Engineer: The target is biliverdin-producing heme oxygenase from Gammaproteobacteria.

Target sequence: MPHTPSPLLLALRAGTQACHQRLEARLPFFRDDFDLPAYRRLIQAYYGFHAPLQALLADHQGSERAKTTVLEHDLLALGLSRAEVAALPRCEALPATADEASVLGVMYVIEGSTLGGQVLKRAMAERLGIDGDHGARFLDVYGPLTGAHWRSFLQRLDQPAASHPQTVAAAIATFECFEHWLQDCGVLA

Starting binder sequence: HSRWERLLRLMIELFEEESDNDDDDDDYNYERLAEIFDSFYQAIVFFSGDDSAERIYERYRRRISRVDDPDDFVRIFREFIDELLEVLQ

The predicted pose of the binder on its target:
């Protein structure tokens, strides 16, 4: 059951709105020309971002939030060899995760992006003919646990030790880093 | 926004499929539907950034809590989505 949003959650929503909406406007999922080869390149770019970021978050979150192996599974199903996955470029310009405030900001972006995955997966099944066994598992990475993982993150976000300005800045940096990375990979509109 | 209309229509379709495809007793079905409803609401807020969605959600959540029929649950969910479509444009 949803609760009144915490002050930090409200600050995150307000502070990231511009950069978040800018990224959403550029994501290619619903472009008329988005096809399976473009999806395959997009998931490669996602792997290049998420794999190193997950490594930075390793001491700051539980293994239930791990996503790299799901992306690897999708890439293999999309036709990449293990050697090709291992050779994929990785993002080096990642946001800082040195303290809890920064970790919360990074996680807001990454965990929030999992919301609605069932809907996106259904849309891509209809448009591209993919599913969880054929390259679309990451789109709905948590499946039926999506709500539970988000609620537990919100509980962590509601802890009194969080620094609002640092957390908001980290979330903005994460959205911008992700957009810049996807741009460099050539997968944005 | 045509993307929002498409996504919200898919939410209705997925919700209807879950209500029609009961695997368990009625109590489990209501808990599952309520979980999906909240999950879809959380996605809408996150991706739209629209604060008005919370007040709308709370009204429909209260109505849902008094429902004991899956068809009424689905009808209320459709009304929620229709009201959101007017706000999110």
């Amino acid at each position: 059951m949803p609760h009144t949003p915490s002050p930090l959650l409200l600050a995150l929503r307000a502070g990231t709105q511009a950069c978040h909406q800018r990224l959403e406007a550029r994501l290619p999922f619903f472009r008329d020309d988005f096809d399976l080869p473009a999806y395959r390149r997009l998931i490669q770019a996602y792997y290049g971002f998420h794999a190193p970021l997950q490594a930075l978050l390793a001491d700051h979150q539980g293994s239930e939030r791990a996503k790299t192996t799901v992306l690897e599974h999708d890439l293999l199903a999309l036709g990449l060899s293990r050697a090709e996955v291992a050779a994929l470029p990785r993002c080096e310009a990642l946001p800082a995760t040195a303290d809890e405030a920064s970790v919360l900001g990074v996680m807001y972006v990454i965990e929030g992006s999992t919301l609605g995955g069932q809907v996106l997966k259904r849309a891509m099944a209809e448009r591209l003919g993919i599913d969880g066994d054929h390259g679309a598992r990451f789109l709905d990475v948590y499946g039926p646990l999506t709500g539970a993982h988000w609620r537990s993150f919100l509980q962590r976000l509601d802890q009194p030790a969080a620094s609002h300005p640092q957390t908001v800045a980290a979330a903005i940096a994460t959205f911008e880093c992700f957009e810049h990375w996807l741009q460099d990979c050539g997968v944005l509109a | 926004h045509s993307r929002w209309e498409r996504l919200l229509r898919l939410m209705i379709e997925l919700f209807e499929e879950e209500s029609d495809n009961d695997d368990d007793d009625d109590d489990y079905n209501y808990e599952r539907l309520a979980e999906i409803f909240d999950s879809f609401y959380q996605a809408i807020v996150f991706f739209s950034g629209d604060d008005s969605a919370e007040r709308i959600y709370e009204r429909y959540r209260r109505r849902i809590s008094r429902v004991d029929d899956p068809d009424d649950f689905v009808r209320i969910f459709r009304e929620f989505i229709d009201e959101l479509l007017e706000v999110l444009q």

Analyst: Every structure and binding effect here is a computer prediction, not a measurement.

Engineer: What do F47->L and Y57->F do to the binder? F47, on helix 2, rests against target E24, S113 and L115, while Y57, on helix 3, makes no lasting contact.

Analyst: Predicted affinity is about unchanged, so the start remains the incumbent. L47 loses that packing but keeps a backbone hydrogen bond to target Q21. A new salt bridge from binder E54 to target R13 may compensate.

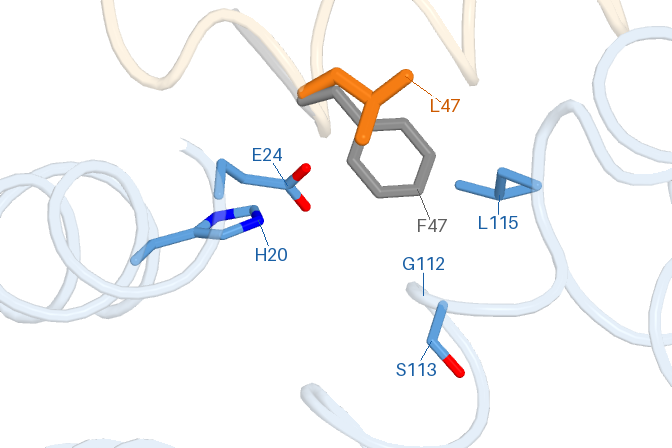
F47->L beside target E24, S113 and L115, with the old side chain gray, the new one orange and target residues blue. Here and below, any dashes link polar atoms that lie close in one sampled model; the text follows the consensus of the predictions, so the two can differ.

Engineer: And F47->A with Y57->V, at the same positions?

Analyst: That design scores far below the incumbent. A47 keeps only the backbone bond, and binder E35 loses its salt bridge to target R151. Alanine may leave too much empty space, though Y57->V could contribute.

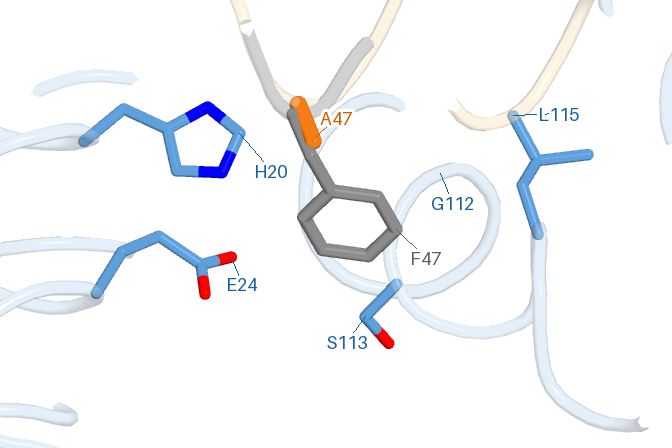
F47->A near target E24, S113 and L115.

Engineer: What about E17->R with V45->L? E17, on helix 1, forms a salt bridge with target R122, and V45, on helix 2, touches target R13.

Analyst: The calculation has no real preference. L45 still meets target R13, which gains the bridge to binder E54, but R17 puts a positive charge beside target R122. These effects may cancel.

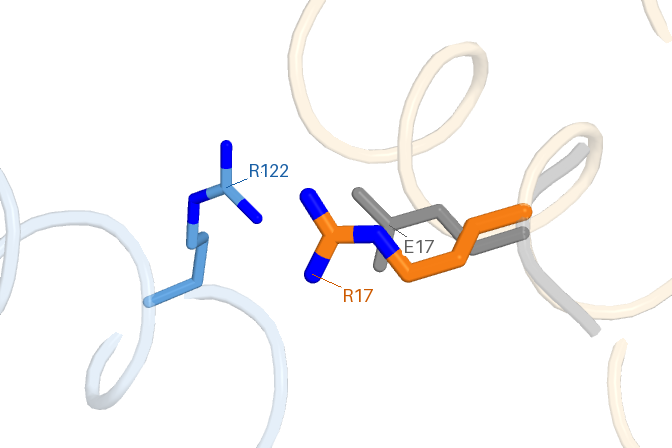
E17->R beside target R122.

Engineer: How about E13->D with F46->S? Binder E13, on helix 1, lies near the likewise negative target E126. F46, on helix 2, nestles among target H20, Y108, G112, S113 and L115.

Analyst: The pair is predicted to impair binding severely, and no reliable bound arrangement emerges. Small, polar serine probably cannot fill the ring's space, although neither mutation is tested alone.

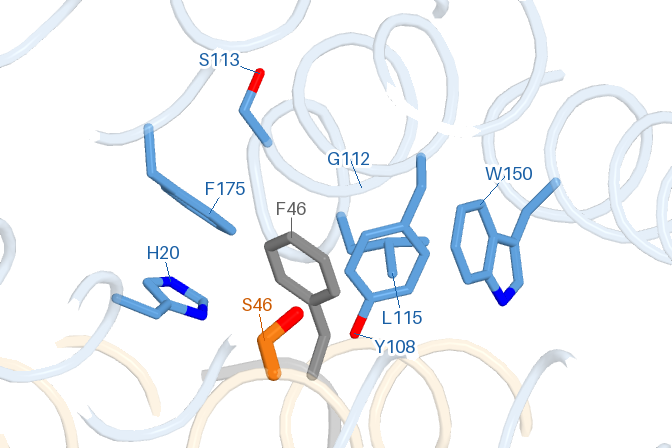
F46->S, overlaid on the incumbent's pose, among target H20, Y108, G112 and L115.

Engineer: What happens with R3->K and Y57->V? R3, on helix 1, touches target F30 and holds target E24 by a salt bridge and a hydrogen bond to its backbone. Y57 has no steady partner.

Analyst: The design scores level with the incumbent. K3 loses only the hydrogen bond, so a positive charge may suffice. Since V57 is tolerated here, F47->A looks the likelier cause of their earlier joint loss.

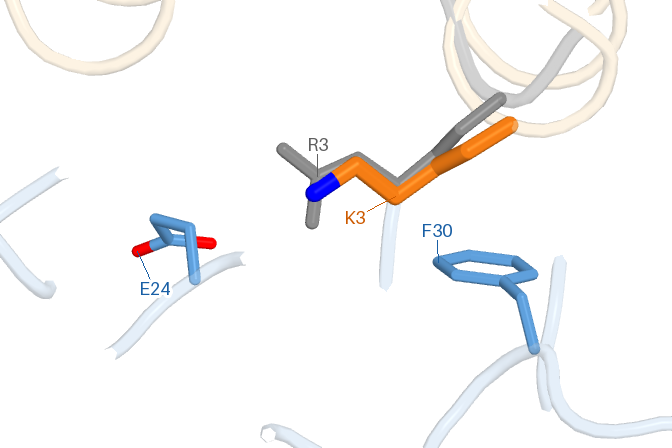
R3->K beside target E24 and F30.

Engineer: And R32->E with F46->Y? R32, on helix 2, only grazes target P144, while F46 occupies the site around target Y108.

Analyst: Predicted affinity decreases. E32 makes no stable contact. Y46 keeps most of the packing and hydrogen-bonds to the backbone of target V109, but loses target S113. The site may accommodate a hydroxyl poorly, even with a partner for it.

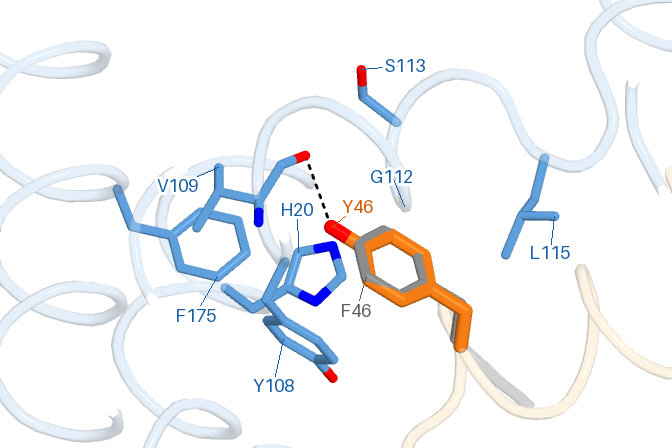
F46->Y among target H20, Y108, V109 and S113.

Engineer: What of F46->L at that site, together with G49->N? G49 sits in a binder loop and just brushes target Q17.

Analyst: The calculation strongly disfavors this design and cannot place it with confidence. Leucine may be a poor substitute for a flat aromatic ring, or asparagine may disturb the loop.

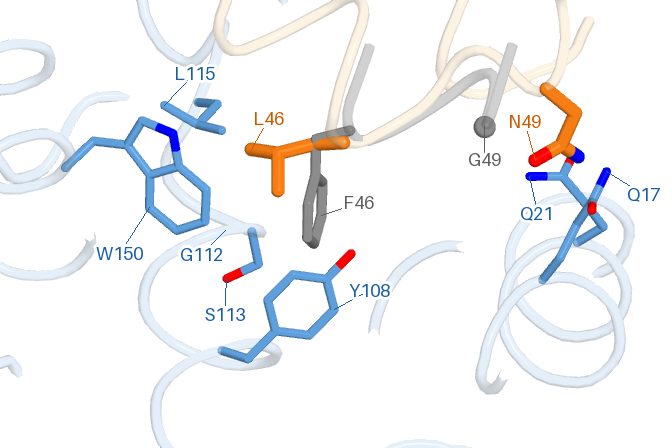
F46->L and G49->N, overlaid on the incumbent's pose, near target Q17, Y108 and L115.

Engineer: Suppose M11->L accompanies F47->L. M11, on helix 1, touches target V119, and F47 lies against target E24, S113 and L115.

Analyst: Predicted affinity decreases sharply. L11 still meets target V119 and L47 keeps target E24 and Q21, but binder R3 and L10 lose target F30 and R122, respectively. F47->L is tolerated in another pairing, which casts suspicion on branched leucine replacing flexible methionine. The contacts hardly explain so large a drop.

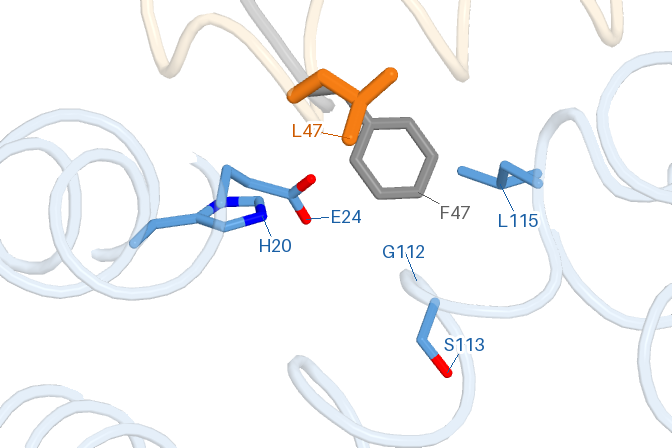
F47->L alongside target H20, E24 and L115.

Engineer: How do R6->Y and F47->Q fare? Besides the same F47 contacts, this involves R6, on helix 1, which touches target F30 and sits near positive target R127.

Analyst: Predicted binding hardly moves. Y6 contacts target F30 and A123 and hydrogen-bonds to target E126, while Q47 only skims target H20 and E24. Relief of charge repulsion may offset the lost packing.

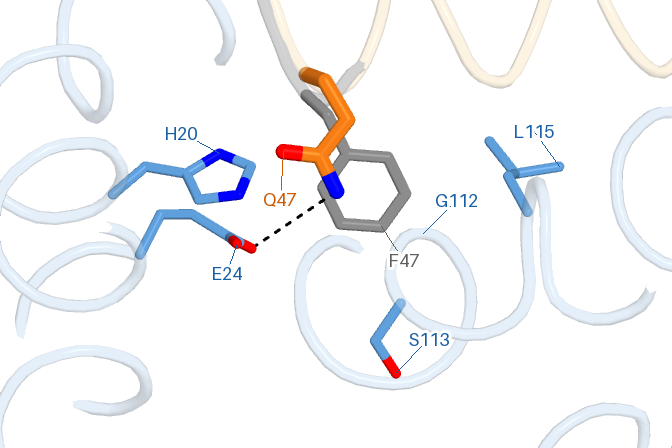
F47->Q near target H20 and E24.

Engineer: What about L7->I with V45->L? L7, on helix 1, lies against target F30 and V119, and V45 against target R13.

Analyst: This design is predicted to improve binding and becomes the incumbent, carrying both mutations forward. I7 retains only target F30. L45 stays on target R13, which gains the bridge to binder E54. Leucine may cover arginine's hydrocarbon stem better, but neither mutation is isolated, and that bridge also appears in designs that gain nothing.

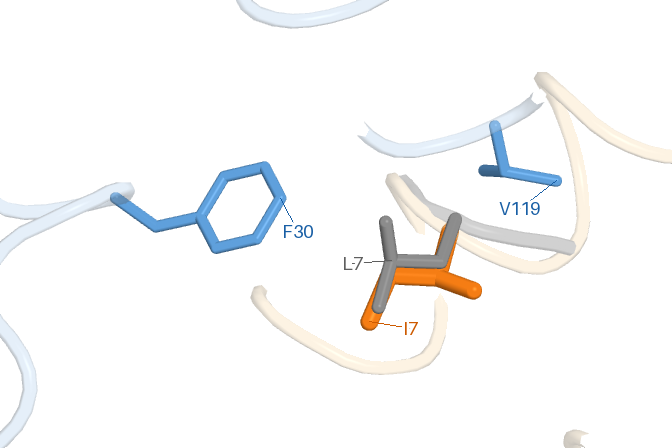
L7->I beside target F30 and V119.

Engineer: And S39->V with G49->H? S39, on helix 2, has no regular contact, and the backbone of G49 now hydrogen-bonds to target Q17.

Analyst: Predicted affinity increases, so both pass into the new incumbent. H49 lies against target R13, Q17 and H20, hydrogen-bonding to H20 and the R13 backbone. V39 lightly brushes target L115, Q118, T146 and G147. Elsewhere, binder E13 gains a salt bridge to target R122, while binder I7 loses target F30. A ring that both packs and hydrogen-bonds plausibly suits this polar patch, though valine may share the credit.

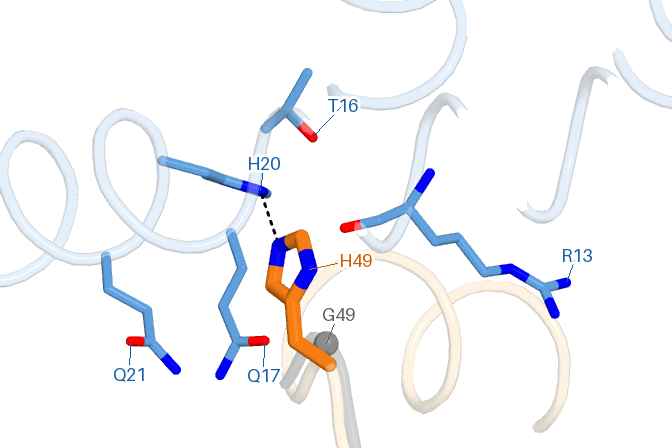
G49->H among target R13, Q17 and H20.

Engineer: What do Q42->E and A43->Y do? Both old residues sit on helix 2 against target L115, and Q42 also touches and hydrogen-bonds to target W150.

Analyst: The design scores below the incumbent. E42 preserves those contacts and Y43 adds target G116, but binder F46 and F47 both lose target S113. Tyrosine may crowd its neighbors, or the new charge may be costly to bury.

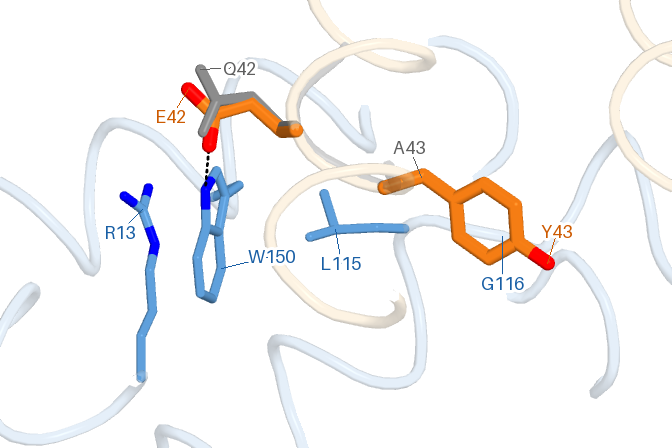
Q42->E and A43->Y near target L115, G116 and W150.

Engineer: How about R3->K with E17->D? R3 engages target E24 and F30, and E17 pairs with target R122.

Analyst: Predicted affinity stays about the same, and the incumbent stands. K3 and D17 keep all those interactions, suggesting that exact side-chain length matters little here.

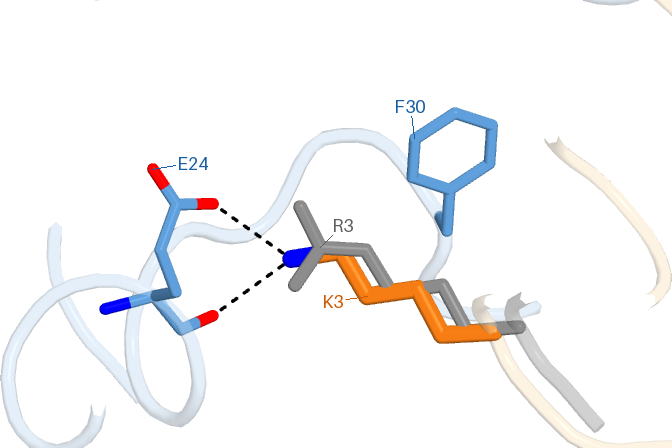
R3->K next to target E24 and F30.

Engineer: And H49->L with R61->F? H49 holds target R13, Q17 and H20, while R61, on helix 3, scarcely reaches target M1 and P2.

Analyst: The pair is strongly disfavored by the calculation. F61 settles against target M1 and P2. L49 still touches target Q17 and H20 but loses target R13 and the hydrogen bonds. Those losses are a likely cause, although F61 may contribute.

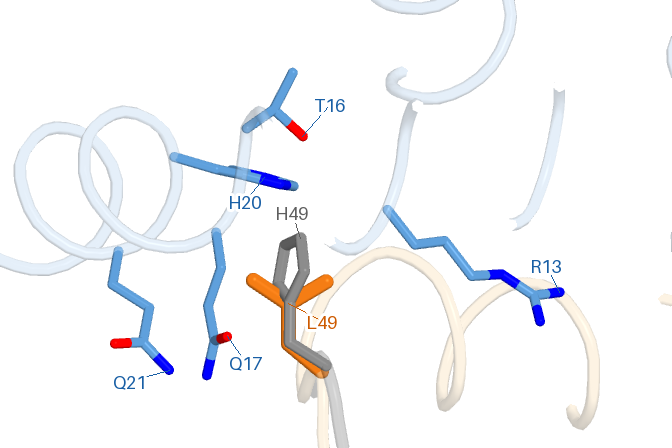
H49->L near target R13, Q17 and H20.

Engineer: What if H49->F, at that same patch, comes with L14->F? L14, on helix 1, contacts target Q118, V119 and R122.

Analyst: Together they are predicted to impair binding. F14 keeps only target Q118. F49 touches target Q17, H20 and Q21 without hydrogen bonds. A ring alone may not replace histidine, and phenylalanine may fit position 14 poorly.

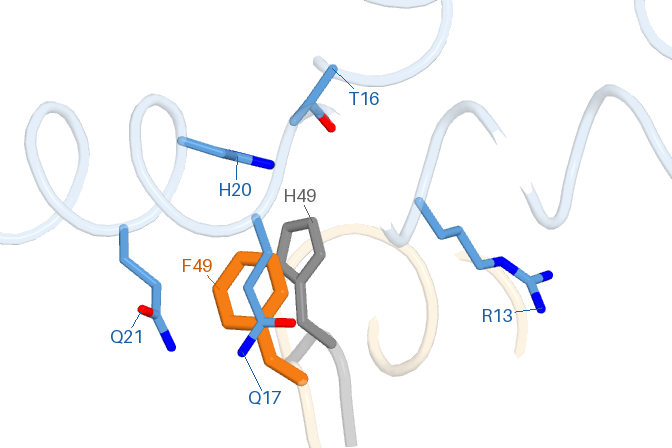
H49->F near target Q17, H20 and Q21.

Engineer: Which design comes out best overall?

Analyst: The one carrying L7->I, S39->V, V45->L and G49->H. It scores above the start, and its interface is predicted with confidence.

Its sequence is: HSRWERILRLMIELFEEESDNDDDDDDYNYERLAEIFDVFYQAILFFSHDDSAERIYERYRRRISRVDDPDDFVRIFREFIDELLEVLQ

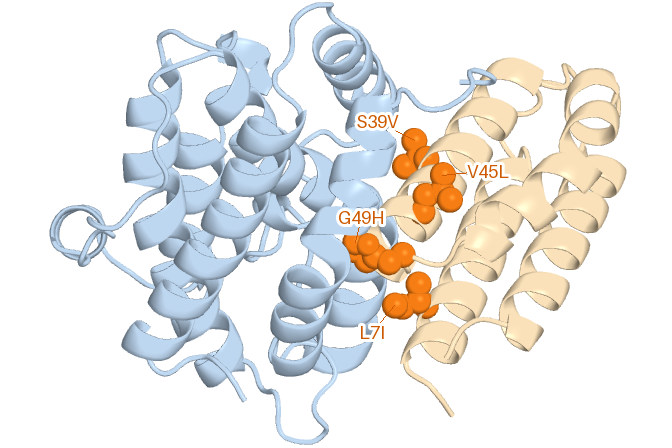
The whole final complex, with the target pale blue, the binder pale orange and side chains that differ from the start as orange spheres.

Engineer: So what does this target want from a binder?

Analyst: The predictions favor phenylalanine at binder position 46, among target H20, Y108, G112, S113 and L115, and histidine at 49, hydrogen-bonding to target R13 and H20. Nearby, they favor neutral Q42 against target W150, small A43 against target L115, and L45 along target R13. Position 47 accepts phenylalanine and, in some pairings, leucine or glutamine.

On helix 1, hydrophobic I7, L10, M11 and L14 gather around target V119 in the final model. Salt bridges complete the interface: a positive residue at binder position 3 meets target E24, binder E13 and E17 meet target R122, and binder E35 and D38 meet target R151. Positions 3 and 17 appear forgiving.

The predictions disfavor designs with serine, leucine or tyrosine at 46, leucine or phenylalanine at 49, alanine at 47, leucine at 11, phenylalanine at 14, or glutamate at 42 with tyrosine at 43. Since the mutations all come in pairs, each single-position preference remains an inference.